# Designing an antibody against a ferredoxin domain protein

The surface covered by the starting antibody consisted of a helix near the target's C-terminus and the loops beside it, a mixture of hydrophobic and charged side chains. The target was a 4Fe-4S ferredoxin iron-sulfur binding domain-containing protein from Desulfotomaculum nigrificans. All structures here were modelled, and every verdict on binding is a prediction drawn from scoring those models, with nothing measured.

Target sequence: MSKFILFQDEKKCISCRSCQVQCKVNKGLGVGPKPNQIIEVGPVEVNGRLKANYVFLSCFHCDNPWCIAACPNGAIQKREEDGVIFIDQDRCAGCKSCIMACPWSAPQWDARKGKAVKCDLCKDRIDAGLKPACVTACPTNSLRLVRTEDLPDTKRVRFVRELVARGVS

Starting Fv: VH: QVQLQQSGAELMNPGASVKISCKSTGYTSRLYLIEWVKQRPGHGLEWMGEIVPFLNLKNHNEKFKGKAIFTADASSNTAYMELSSLTSEDSAVYYCARQPVGSYATLAYWGQGTLVTVSA VL: DVLMTQTPLSLPVSLGDQASISCRSSQTVENKYGYNLLEWYLQKPGQSPKLLIYKGSERESGVPDRVSGSGSGTDFTLKISRVEAEDLGVYYCFQGLNPPFTFGGGTKLEIK

The prefixes H: and L: mark the antibody's heavy and light chains, numbered sequentially along each chain; unprefixed residues belong to the target. At the start, all three heavy-chain CDRs met the helix carrying Val157, Arg161 and Val164, while CDR-H1 and CDR-H2 also reached Trp66, Pro103 and Trp104. Each design was built on the incumbent, the best design up to that point, and compared with it.

## 1. H:Q99M

With H:Q99M in CDR-H3, predicted binding was essentially unchanged. The glutamine had rested against Val164, and methionine extended that contact to Arg161 and Ala165. Meanwhile, the salt bridge from H:Glu35 to Arg161 disappeared, so the extra nonpolar contact may have been offset. The starting design remained the incumbent.

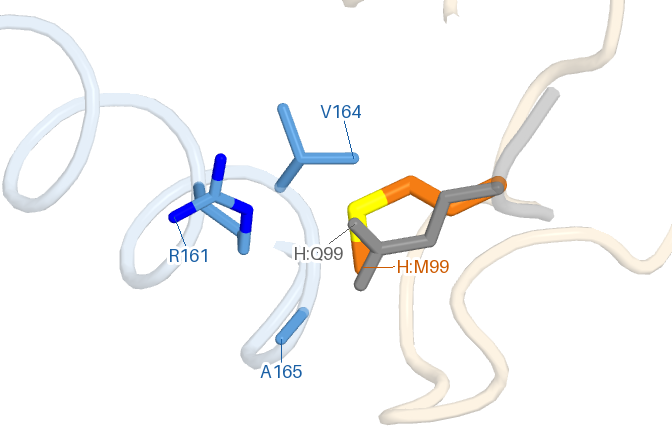
H:Q99M is shown near Arg161, Val164 and Ala165, with the old side chain gray, the new one orange and target residues blue. Each close-up shows one of several predicted models, with close polar atoms joined by dashes; the text goes by what most predictions agree on, which may be fewer bonds.

## 2. H:Y32K

The CDR-H1 mutation H:Y32K greatly improved the modelled interface. Tyrosine had only grazed Val164, whereas lysine lay against both Pro103 and Val164 and hydrogen-bonded to Ser169. Lysine's flexible hydrocarbon stem and polar tip probably suited this junction of loop and helix better than a rigid ring.

The neighbours shifted too. H:Leu31 gave up Pro103, Trp104 and Val160, while H:Phe54 gained backbone hydrogen bonds to Asp63 and Asn64, and H:Asn56 reached Asp63. This design became the incumbent.

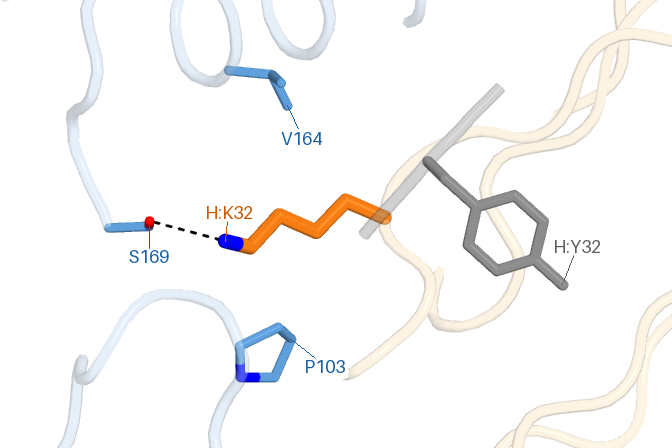
H:Y32K is shown with Pro103, Val164 and Ser169.

## 3. H:L31I, H:F54Y, H:G102N and H:S103V

Together, H:L31I, H:F54Y, H:G102N and H:S103V were predicted to be helpful. Neither residue at H:31 held a steady contact. In CDR-H2, H:Tyr54 kept phenylalanine's backbone bonds and its contacts with Cys62, Trp66 and Pro103, though not Trp104.

In CDR-H3, H:Asn102 and H:Val103 preserved the backbone hydrogen bonds to Val164 and Ala165, and the asparagine took over the Gly167 contact from H:Val101. H:Gln99 also gained a hydrogen bond to the Arg161 backbone. The gain could not be assigned to any one mutation, and all four were carried forward.

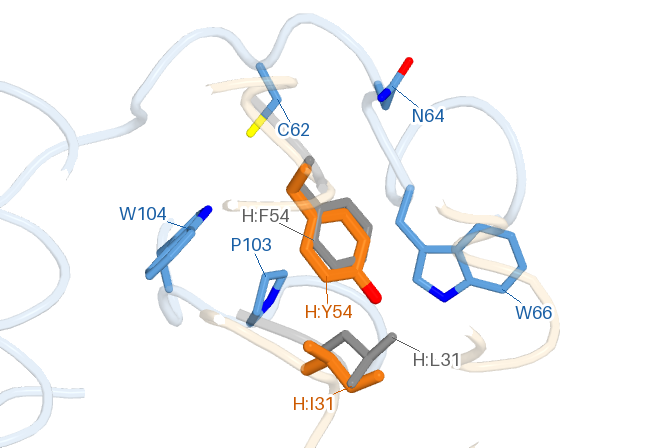
H:F54Y and H:L31I are shown with Cys62, Asn64, Trp66, Pro103 and Trp104.

## 4. H:P53I and H:Y54P

The pair H:P53I and H:Y54P sharply reduced predicted binding. Isoleucine lost the backbone hydrogen bond that H:Pro53 had made to Asn64. Proline at H:54 retained only Trp66, and H:Lys32 came away from Pro103, Trp104 and Val164. Proline has neither an aromatic ring nor a backbone NH, so moving it along the loop plausibly spoiled both packing and hydrogen bonding. The incumbent stayed.

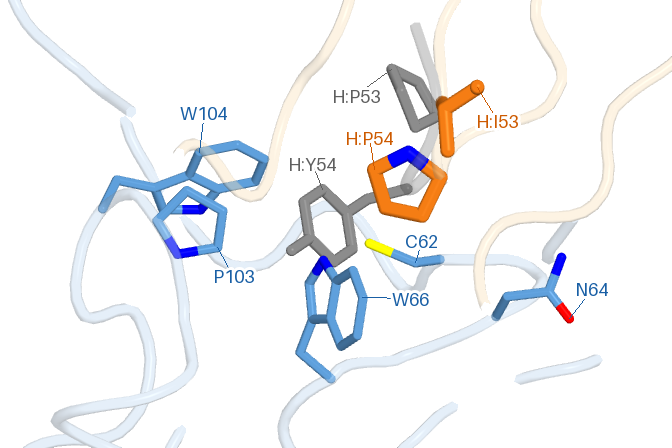
H:Y54P and H:P53I appear beside Cys62, Asn64, Trp66, Pro103 and Trp104.

## 5. H:Y104F

H:Y104F, in CDR-H3, was predicted to be harmless but offered no clear gain. Phenylalanine lay against Ala165 and Arg166 just as tyrosine had, and L:Lys32 picked up a salt bridge to Glu162. The hydroxyl therefore seemed dispensable. The incumbent kept its tyrosine.

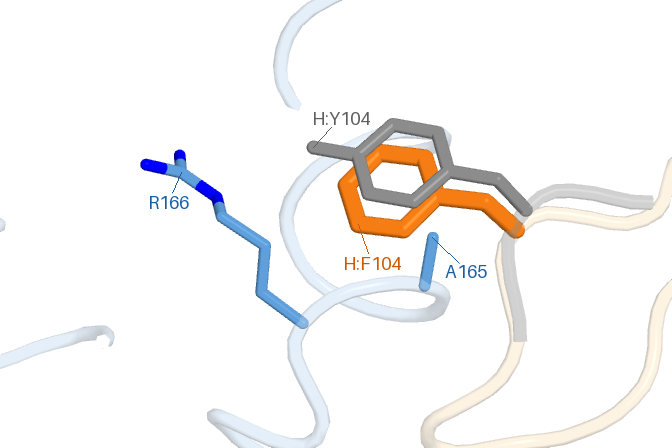
H:Y104F is shown next to Ala165 and Arg166.

## 6. H:K32Y and H:Y54F

Restoring two starting residues with H:K32Y and H:Y54F gave a design far inferior by the score. Tyrosine at H:32 made no stable contact, where lysine had met Pro103, Trp104, Val164 and the Ser169 backbone. H:Phe54 touched Cys62 and Trp104 but lacked the backbone bonds to Asp63 and Asn64.

Phenylalanine had made those bonds in design 2, with lysine present, which suggested that H:Lys32 helped seat CDR-H2. Both reversions were discarded.

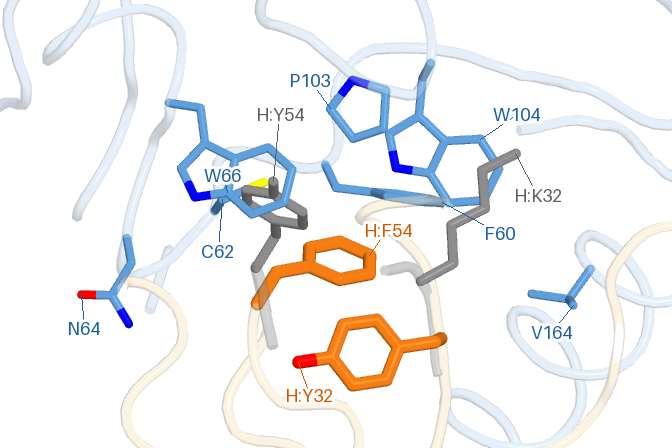
H:Y54F and H:K32Y are shown among Phe60, Cys62, Asn64, Trp66, Pro103, Trp104 and Val164.

## 7. H:E50F

The modelled interface deteriorated severely with H:E50F. This CDR-H2 glutamate had touched Val157 and formed a salt bridge with Arg161. The mutant could not be placed reliably on the target, so its contacts were uncertain. A bulky, neutral ring probably left the arginine without a needed charge partner. Glutamate was retained.

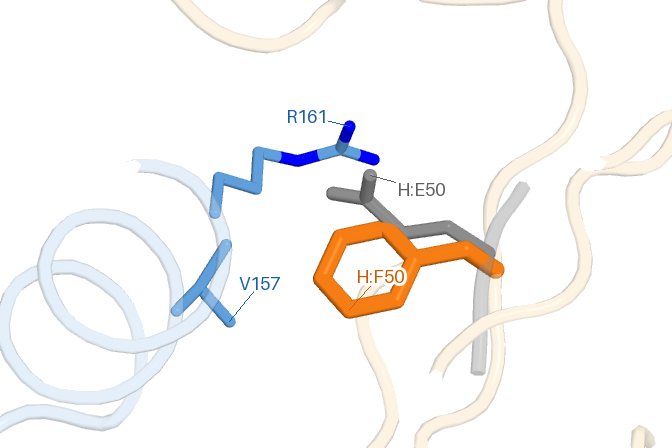
H:E50F is drawn with Val157 and Arg161.

## 8. H:N56R

H:N56R, also in CDR-H2, was predicted to be harmful. Asparagine had hydrogen-bonded to Asp63; arginine formed a salt bridge with it and touched Asn64 too. However, H:Pro53 lost its backbone bond to Asn64. The longer side chain may have disturbed the fit between the loops by more than the charge pair repaid, and the mutation was dropped.

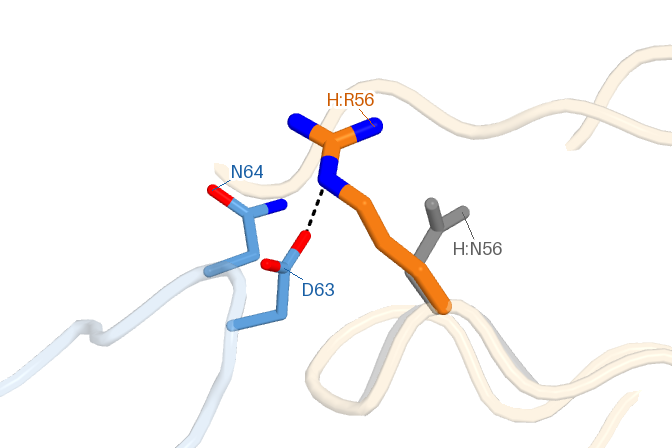
H:N56R is shown beside Asp63 and Asn64.

## 9. H:E50I and H:Y104W

Predicted binding fell steeply when H:E50I was combined with H:Y104W. Isoleucine touched Val157 and Arg161 but could not replace the salt bridge, and H:Val52 lost Val157. Tryptophan kept tyrosine's Ala165 contact while exchanging Arg166 for Glu162. In light of design 7, losing the acid was a likely cause, although the tryptophan's share was unresolved. Neither was adopted.

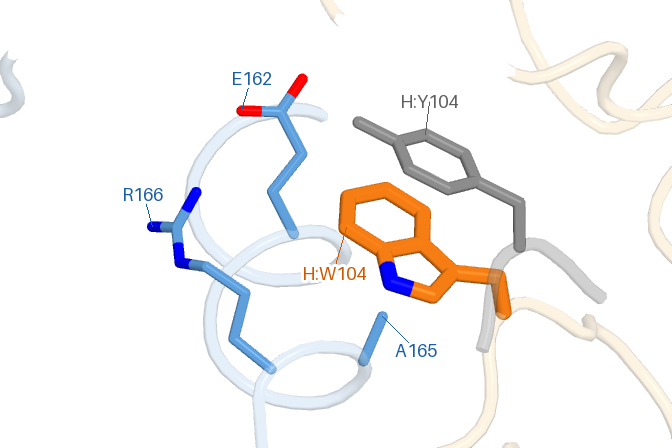
H:Y104W is shown with Glu162, Ala165 and Arg166.

## 10. L:E60L and L:N98S

The design carrying L:E60L in CDR-L2 and L:N98S in CDR-L3 was superior by the score. L:Asn98 had brushed Arg158, but neither new residue made a persistent target contact. Elsewhere, H:Arg30 gained Ala101 and Pro103, and H:Pro53 met Trp66 as H:Ser75 left it. Local contacts did not explain the gain, which may have been indirect. Both mutations entered the incumbent.

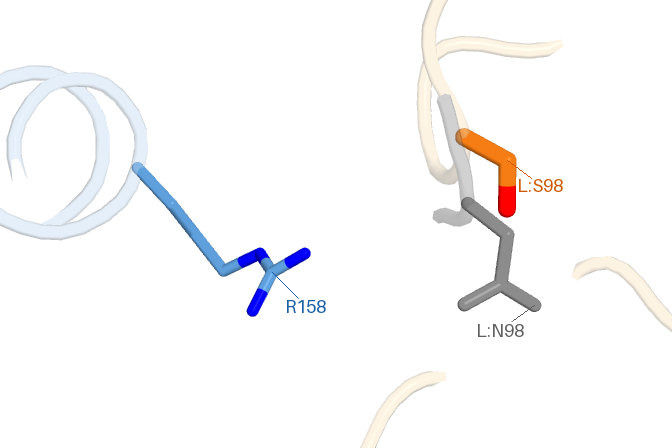
L:N98S is drawn near Arg158.

## 11. H:N102Y

On its own, H:N102Y was predicted to be very harmful. Tyrosine kept asparagine's backbone bond to Val164 and its Gly167 contact, and added Arg166; H:Glu35 also regained its salt bridge to Arg161. Yet H:Arg30 lost Ala101 and Pro103, and H:Pro53 lost Trp66. A large ring at the end of the helix may have shifted the antibody away from the target's loops. Asparagine stayed.

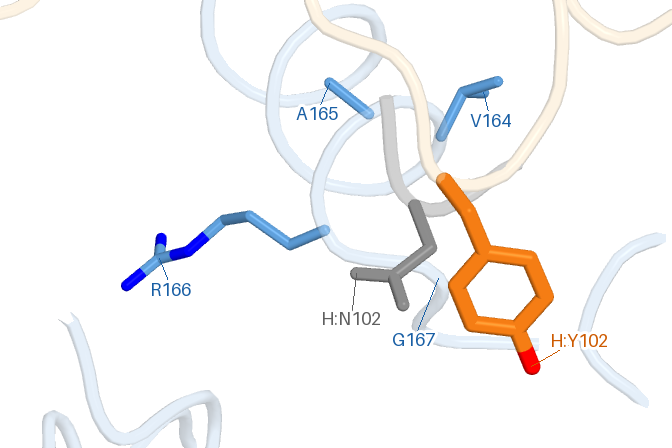
H:N102Y is shown against Val164, Ala165, Arg166 and Gly167.

## 12. H:K32H, H:P53W, H:V101M and H:Y104V

The combination of H:K32H, H:P53W, H:V101M and H:Y104V markedly reduced predicted binding. Histidine kept Pro103 and Val164 but lacked lysine's contacts with Trp104 and Ser169 and its hydrogen bond to the Pro103 backbone. H:Val104 scarcely reached Ala165 and lost Arg166. H:Trp53 added contact with Asn64, and H:Met101 with Val164. Shorter reach at H:32 and H:104 may have outweighed these additions, but no single cause was isolated. The set was rejected.

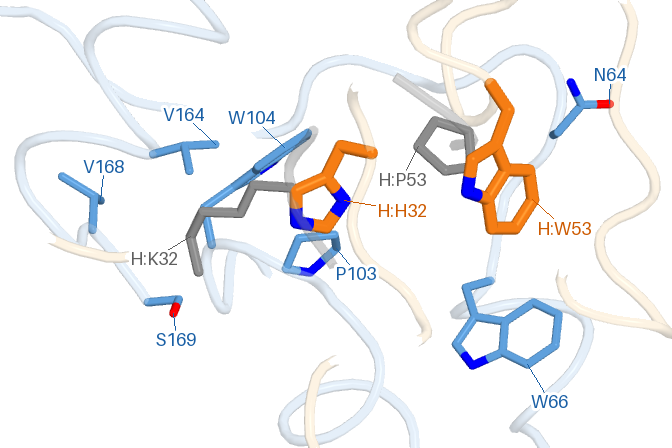
H:K32H and H:P53W appear with Asn64, Trp66, Pro103, Trp104, Val164, Val168 and Ser169.

## 13. H:N59Q and H:Y104R

With H:N59Q and H:Y104R, the modelled interface deteriorated greatly. In CDR-H2, glutamine turned a marginal contact with Thr154 into a hydrogen bond. Arginine formed a salt bridge with Glu162 and kept Ala165, but lost tyrosine's contact with Arg166, whose like charge may have repelled it. H:Arg30, H:Pro53 and H:Tyr54 also lost interactions with the target's loops. The incumbent was unchanged.

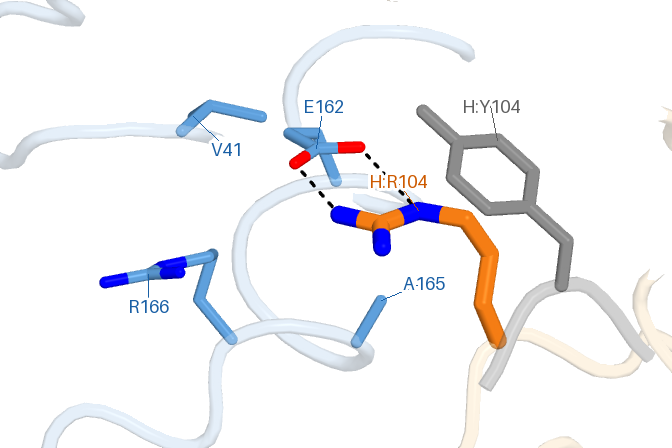
H:Y104R is shown with Val41, Glu162, Ala165 and Arg166.

## 14. H:P53R and H:N102Y

Pairing H:P53R with H:N102Y produced a design far inferior by the score. Arginine only skimmed Asn64 and Trp66, where proline had sat against the tryptophan. H:Tyr102 made the same contacts as asparagine, but H:Val101 lost Gly167 and H:Tyr54 lost its hydrogen bond to Trp104. Since H:N102Y alone had already been very harmful in the model, the arginine's effect remained unclear. Neither was kept.

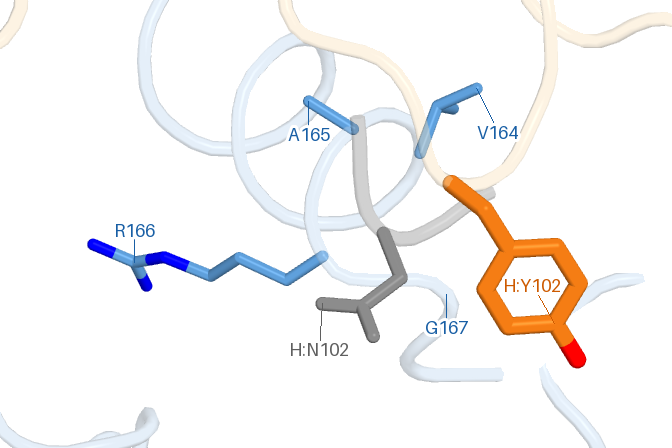
H:N102Y is drawn beside Val164, Ala165, Arg166 and Gly167.

## 15. H:Y54F and H:P100W

Predicted binding was reduced by H:Y54F together with H:P100W. Phenylalanine kept the backbone bonds to Asp63 and Asn64 but lost Phe60, Trp66 and the hydrogen bond to Trp104. In CDR-H3, tryptophan made no more than proline's glancing contact with Val164, and H:Val103 lost its backbone bond to Ala165. Either the missing hydroxyl or a distorted CDR-H3 could have been responsible, and the incumbent stood.

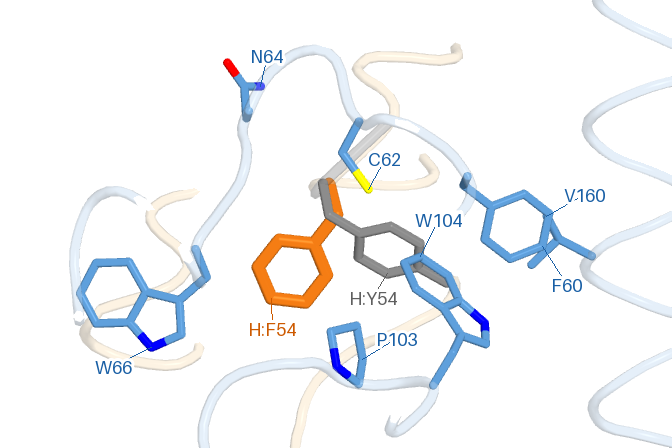
H:Y54F is shown among Phe60, Cys62, Asn64, Trp66, Pro103, Trp104 and Val160.

## What the predictions favored

Design 10 was the best overall, far superior to the start by the score and with a confidently modelled interface. It carried H:L31I, H:Y32K, H:F54Y, H:G102N, H:S103V, L:E60L and L:N98S.

Final Fv: VH: QVQLQQSGAELMNPGASVKISCKSTGYTSRIKLIEWVKQRPGHGLEWMGEIVPYLNLKNHNEKFKGKAIFTADASSNTAYMELSSLTSEDSAVYYCARQPVNVYATLAYWGQGTLVTVSA VL: DVLMTQTPLSLPVSLGDQASISCRSSQTVENKYGYNLLEWYLQKPGQSPKLLIYKGSERLSGVPDRVSGSGSGTDFTLKISRVEAEDLGVYYCFQGLSPPFTFGGGTKLEIK

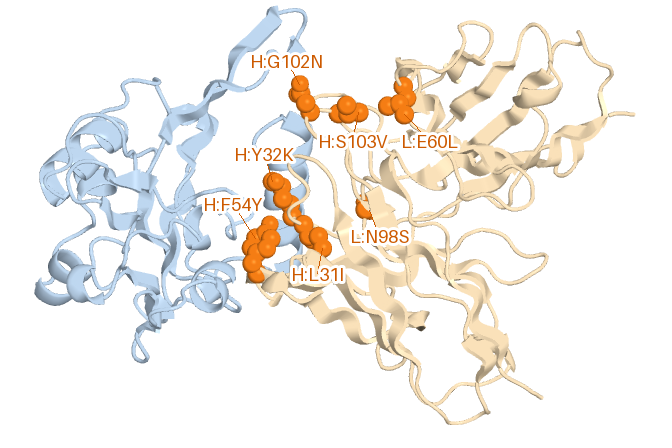
The whole final complex is shown with the target pale blue, the antibody pale orange and side chains that differ from the start as orange spheres.

The predictions favored a binder that gripped the helix and adjacent loops together. The clearest preferences were for lysine at H:32, spanning Pro103, Trp104, Val164 and Ser169, and glutamate at H:50, paired with Arg161. Along the loops, the best design used proline at H:53 against Trp66, tyrosine at H:54 with backbone bonds to Asp63 and Asn64, and a short amide at H:56 facing Asp63.

On the helix, hydrophobic H:Val52 and H:Leu57 covered Val157, while the backbone of H:102 and H:103 bonded to Val164 and Ala165. A compact residue suited H:102, and either tyrosine or phenylalanine suited H:104.

The predictions argued against tyrosine at H:32 or H:102, hydrophobic replacements at H:50, and arginine at H:56. Replacing H:Pro53, or putting tryptophan, valine or arginine at H:104, fared poorly too, though only in combination with other mutations. An added contact or salt bridge was of little predicted value when it came with a looser hold on the target's loops.